# Design review: a nanobody against a KARI Rossmann domain protein

The starting design was a 125-residue nanobody set against a KARI N-terminal Rossmann domain-containing protein from Bacillales. All structures and outcomes here were computed, and none was measured.

Target sequence: MYQAEQLHIPDYLHGKTIAILGYSDEGKEYAQLLREHQISVVIGLRPVDDVWAEAEGDGFDVRTLWEAVESASIIQVW

Starting nanobody: QVQLQESGGGLVQPGGSLRLSCAASGLTSSRFITGWFRQAPGKEREFVAMILISGSITDYADSVKGRFTISRDNGKNTVYLQMDSLKPEDTAVYYCAALLVVEVGGGYIITYKSWGQGTQVTVSS

Numbering runs sequentially along each chain, without an antibody scheme. Residues belong to the binder unless marked as the target's.

I33 in CDR1, F37 and F47 in the framework, M50 in CDR2, and A97 and L99 in CDR3 gathered around the target's helical W66. CDR2 also reached target L21 and R46. In CDR3, Y108 and I110 made backbone hydrogen bonds with target strand residue I75 and nearby S73, V104 lay against target Y12, and K113 hydrogen-bonded to the backbone of target E70.

## 1. M50Q+T58I

With M50Q+T58I, the complex was predicted to form less readily than with the starting design. M50 had rested on target L65 and W66, and the backbone of T58 had bonded to target R46. The variant could not be placed with confidence. Polar glutamine may suit that hydrophobic patch poorly, though the changes were not separated.

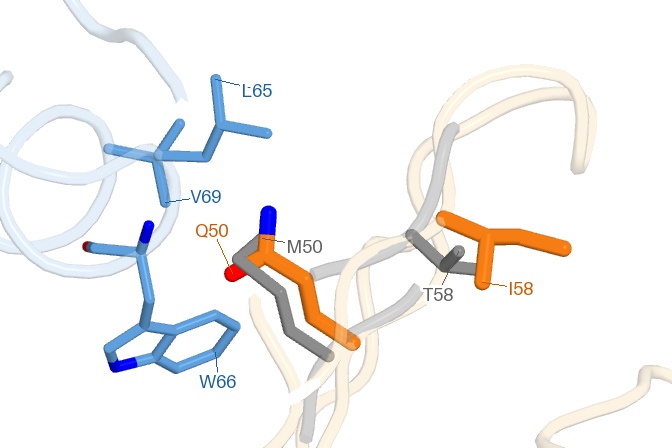
M50Q+T58I near target L65, W66 and V69, with old side chains in gray, new ones in orange and target residues in blue. Only one of the repeated predictions is pictured each time, with dashes for its possible hydrogen bonds; the discussion ignores those that don't recur across predictions.

## 2. L99W+V101I

The L99W+V101I variant was a weaker predicted binder than the starting design. In CDR3, L99 had fitted against target W66 and V69, while V101 only grazed target I75. No reliable pose emerged, so crowding by the larger tryptophan is only a possibility.

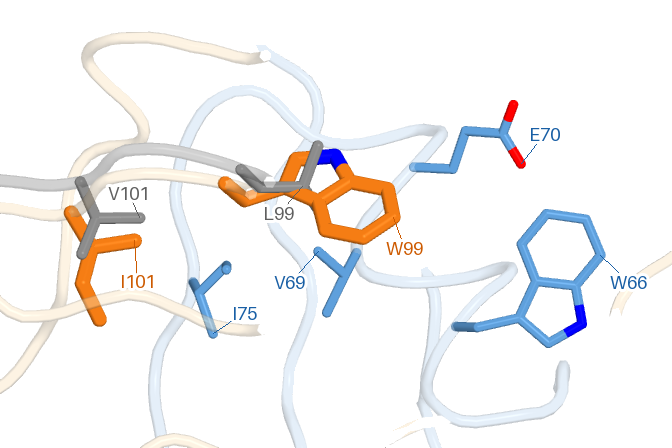
L99W+V101I near target W66, V69, E70 and I75.

## 3. L52F+V101L

L52F+V101L brought no real change in predicted binding and was not kept. F52 retained the leucine's contact with target L21 and also reached target I75 and V77, while L101 remained marginal. The contacts do not explain why broader packing gave no benefit.

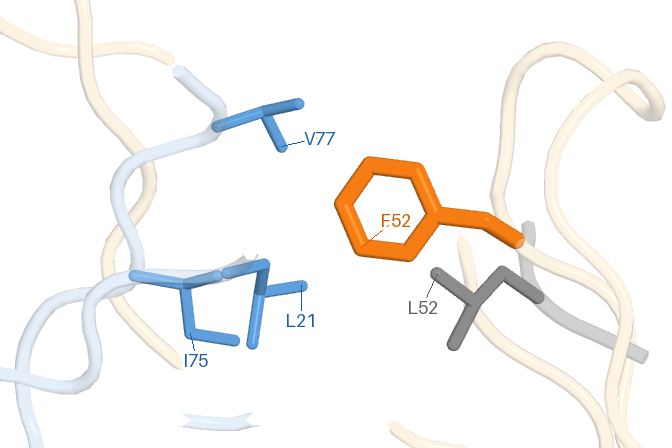
L52F beside target L21, I75 and V77.

## 4. L99I+V104R

With L99I+V104R, the complex was expected to form more readily, making this the best design so far. I99 still sat on target W66 and V69. R104 lay against target Y12, though without the valine's backbone hydrogen bond, and I110 gained packing on target V69 and S73. CDR3 may have settled more snugly, but neither change can be credited alone.

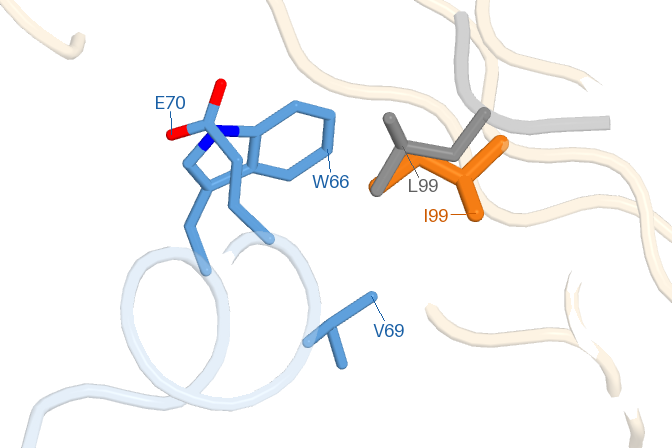
L99I beside target W66, V69 and E70.

## 5. G106P+G107F

The G106P+G107F variant was a much stronger predicted binder and became the best design so far. The two CDR3 glycines had offered the target almost nothing. F107 now nestled among target P10, Y12, L13, Y30, I74 and Q76, and I109 gained contact with target I74.

Burying an aromatic ring in this largely hydrophobic pocket plausibly drove the gain. P106 only skimmed target I75 and Q76, but may have helped by stiffening the loop.

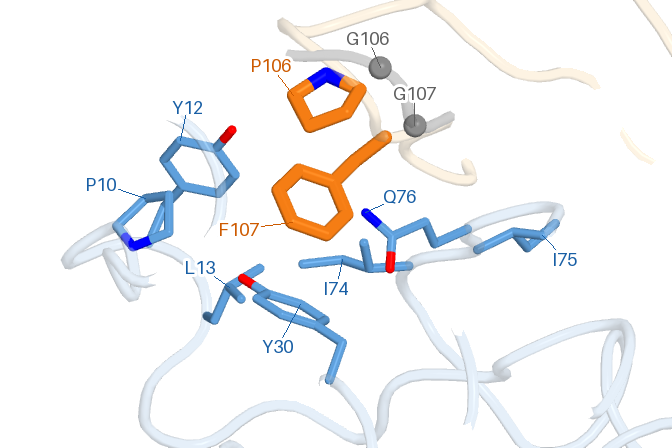
G106P+G107F among target P10, Y12, L13, Y30, I74, I75 and Q76.

## 6. L52R+Y108P

L52R+Y108P was a large predicted regression from the best design so far, and its pose was uncertain. L52 had touched target L21, while Y108 had paired with the backbone of target I75 and leaned on target V77. Proline lacks the amide hydrogen used in strand pairing, and arginine brings charge to a nonpolar surface. Either could have been responsible.

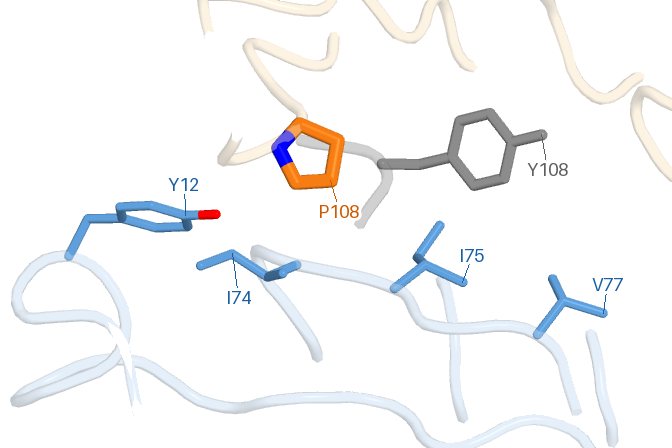
Y108P near target Y12, I74, I75 and V77, with the variant laid onto the earlier design's pose.

## 7. Y108R+I110S

With Y108R+I110S, the complex was predicted to form far less readily. Both positions kept their backbone hydrogen bonds, but R108 lost the tyrosine's packing on target V77, and small, polar S110 no longer covered target V69 and I75. Backbone pairing apparently needed hydrophobic side chains to support it.

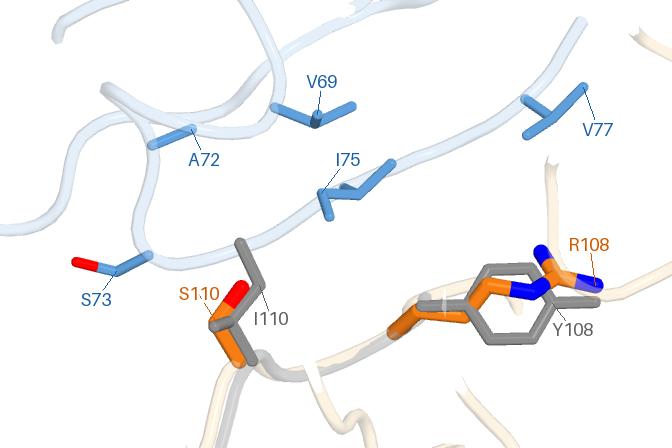
Y108R+I110S beside target V69, A72, S73, I75 and V77.

## 8. M50R+F107Y

The M50R+F107Y variant was a far weaker predicted binder, with no dependable pose. Arginine put a charge where methionine had met target L65 and W66, and tyrosine added a hydroxyl to the ring that had filled the target's Y12 pocket. Both could be costly to bury, and their effects could not be separated.

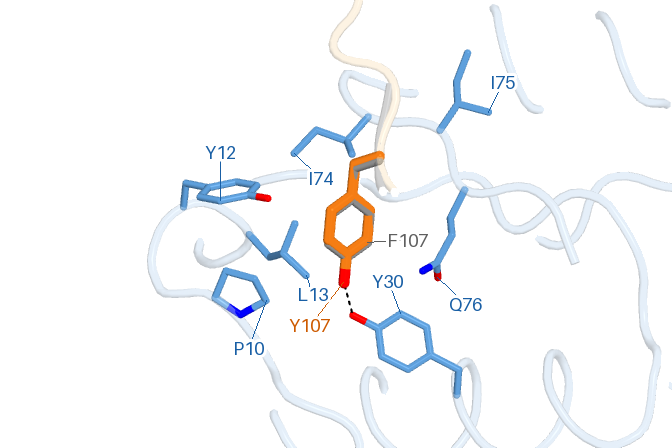
F107Y among target P10, Y12, L13, Y30, I74, I75 and Q76.

## 9. I33V+L52I+F107L+I110P

I33V+L52I+F107L+I110P was a severe setback in modelled binding. The pose shifted, and L107 gave up the pocket for a backbone hydrogen bond to target Q76. P110 lost the backbone bond to target S73, as expected without an amide hydrogen. V33 and A97 left target W66, and R104 left target Y12. New contacts, including I52 on target L65 and V77, evidently did not compensate.

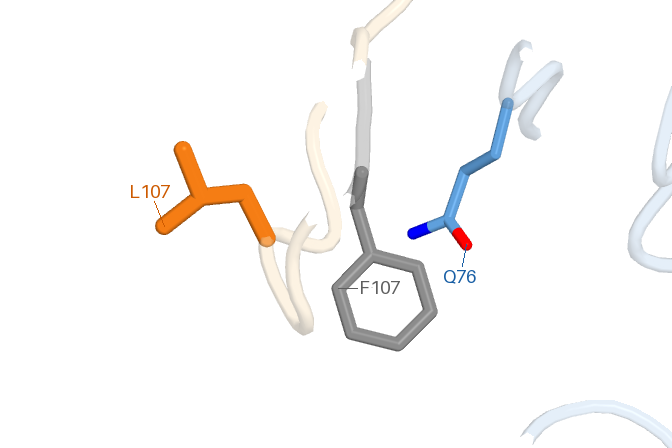
F107L beside target Q76, with the old binder laid onto the new pose.

## 10. F107V+I110W

With F107V+I110W, the complex was expected to form much less readily. V107 merely brushed target Q76, probably being too short to fill the pocket. Bulky W110 touched target S73 but lost the backbone bond and the packing on target V69 and I75. R104 also came away from target Y12, and Y108 from target V77.

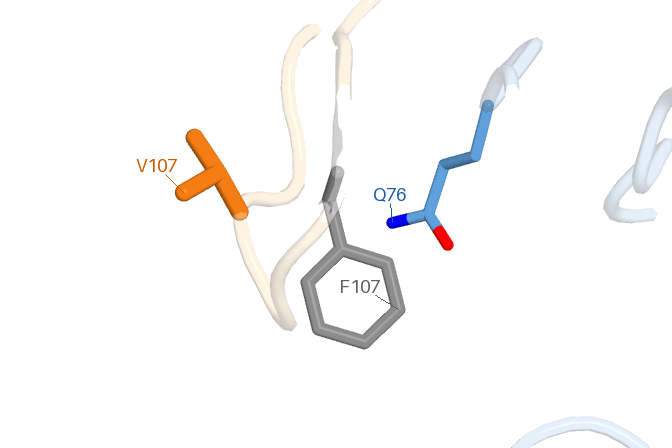
F107V beside target Q76, with the old binder laid onto the new pose.

## 11. T34D+I110L

The T34D+I110L variant was about level with the best design so far in predicted binding and was not kept. Position 34 in CDR1 stayed at the fringe of target W66. L110 held the backbone bond to target S73 but released target V69 and I75, which F32 now covered along with target L21. F47 and M50 left target W66, and L52 left target L21. Gains and losses seemed to cancel.

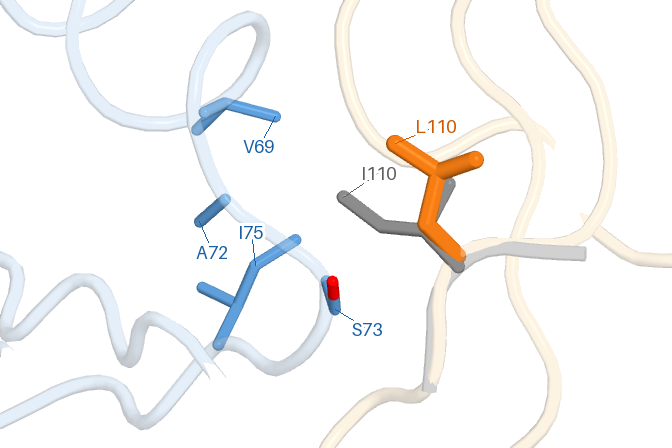
I110L beside target V69, A72, S73 and I75.

## 12. R104Y+F107L

R104Y+F107L was a steep decline in computed binding. Y104 stayed against target Y12 but lacked the backbone hydrogen bond that R104 made in the best design so far. L107 reached target Y12, I74 and Q76 but fell short of target P10, L13 and Y30. A partly filled pocket is a likely contributor.

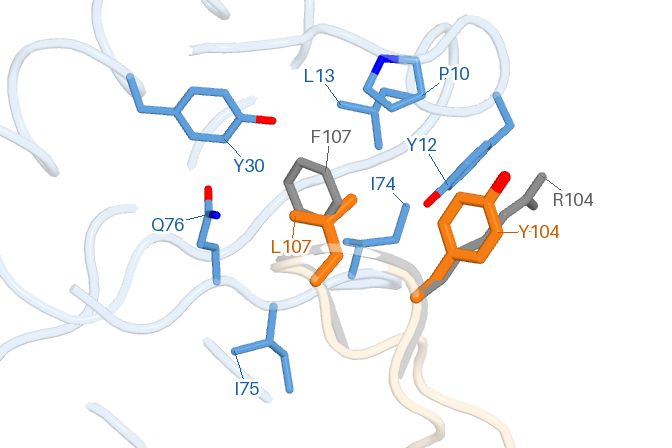
R104Y+F107L among target P10, Y12, L13, Y30, I74, I75 and Q76.

## 13. T58I+F107D

With T58I+F107D, the complex was predicted to form less readily. Position 58 only grazed target R46 before and after, pointing to position 107 as the likelier cause. D107 hydrogen-bonded to target Y12 and Q76 and touched target I74, but lost target P10, L13 and Y30. Those polar bonds may have partly offset the missing ring, since the decline was milder than in the other variants replacing F107.

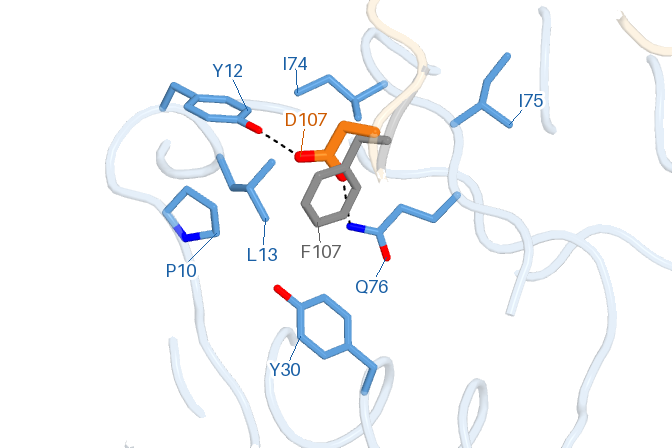
F107D among target P10, Y12, L13, Y30, I74, I75 and Q76.

## 14. T58W+D59V+A97L+P106N

The T58W+D59V+A97L+P106N variant was a weaker predicted binder. W58 made a backbone hydrogen bond to target R46, while V59 traded the aspartate's contact with that arginine for target L65. L97 stayed on target W66, and N106 remained peripheral. I33 lost target W66 and V69, and I99 lost target V69, so looser packing on that helix may explain the result.

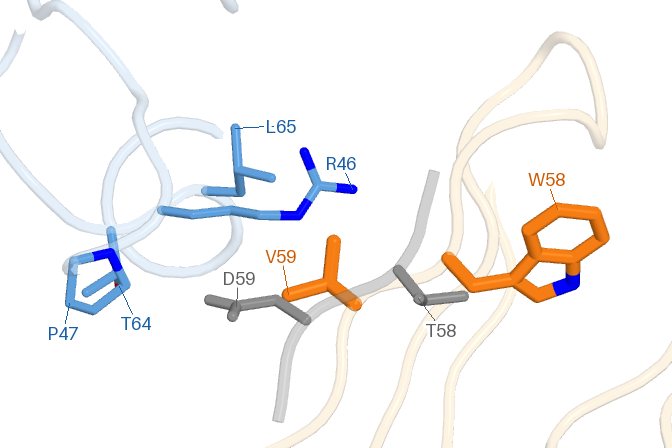
T58W+D59V near target R46, P47, T64 and L65.

## 15. P106L+I109R

P106L+I109R was a step back in predicted binding. Position 106 had little contact either way. I109 had lain against target Y12 and I74, beside the F107 pocket, whereas R109 only skimmed target S73. Losing this hydrophobic support probably mattered, although the loop also lost its proline.

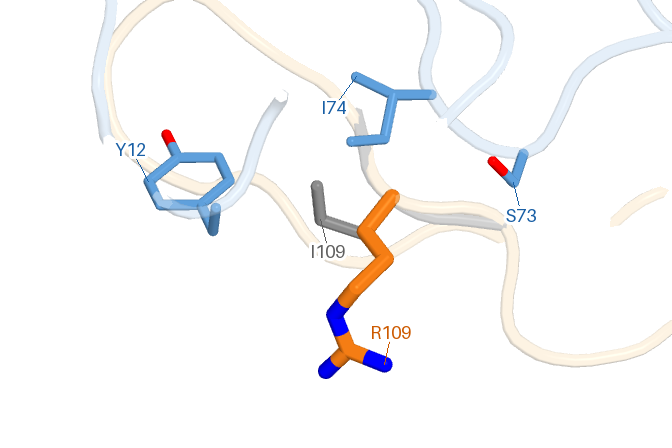
I109R near target Y12, S73 and I74.

## 16. T34D+S56G+T111Q+K113E

With T34D+S56G+T111Q+K113E, the complex was predicted to form more readily, and this became the best design so far. Positions 56 and 111 had no lasting target contact, and D34 remained marginal. E113 replaced the lysine's hydrogen bond with packing on target E70, despite their like charges.

F32 gained target L21, V69 and I75, while I33 released target V69, M50 target W66, and L52 target L21. F32 had made the same gains in variant 11, which shared T34D, so that change may reposition CDR1. The contacts do not establish which change produced the improvement.

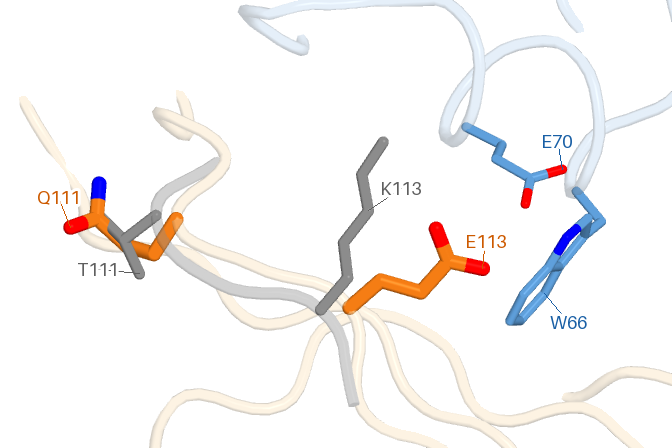
T111Q+K113E near target W66 and E70.

## 17. I99W+Y108I

The I99W+Y108I variant was a much weaker predicted binder than the best design so far. W99 kept target W66 but lost target V69 and E70. I108 preserved the backbone bond and packing with target I75 but no longer reached target V77. F32 also lost target V69, and I33 target W66, suggesting that the tryptophan disturbed its neighbors.

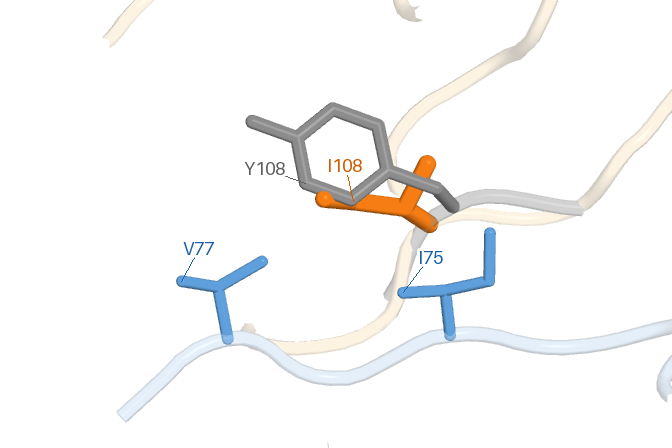
Y108I beside target I75 and V77.

## The resulting design

The overall best was variant 16, which carried T34D, S56G, L99I, V104R, G106P, G107F, T111Q and K113E. It was predicted to bind far better than the start, with a confidently modelled interface.

Final nanobody: QVQLQESGGGLVQPGGSLRLSCAASGLTSSRFIDGWFRQAPGKEREFVAMILISGGITDYADSVKGRFTISRDNGKNTVYLQMDSLKPEDTAVYYCAAILVVERGPFYIIQYESWGQGTQVTVSS

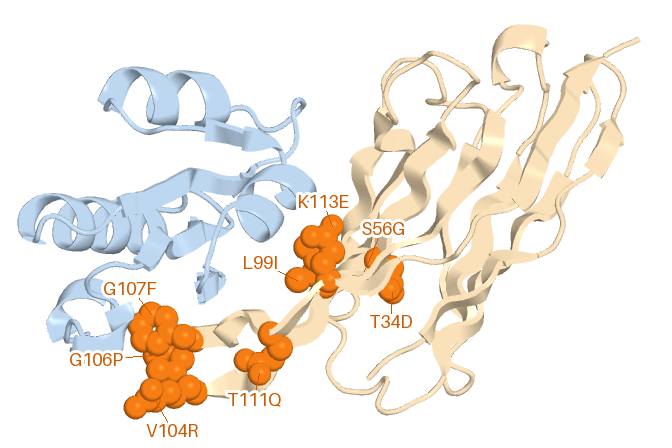
The whole final complex, with the target in pale blue, the binder in pale orange and side chains that differ from the start as orange spheres.

## What the target wants

The predictions favor a CDR3 that pairs with the target's backbone at S73 and I75 and adds hydrophobic side chains around that pairing. Phenylalanine at 107 best filled the pocket formed by target P10, Y12, L13, Y30, I74 and Q76. Around it, the favored residues were R104 on target Y12, tyrosine at 108 reaching target V77, and isoleucines at 109 and 110. Leucine at 110 was tolerated alongside T34D.

The target's W66 and V69 favored nonpolar partners, with I33, F37, A97 and I99 surrounding the tryptophan and M50 on neighboring target L65. F32 bridged target L21, V69, I75 and V77.

The predictions argue against proline at 108 or 110, smaller or more polar residues at 107, tryptophan at 99 or 110, and polar or charged replacements at 50, 108, 109 or 110. Every variant combined changes, so these preferences remain inferences about individual positions.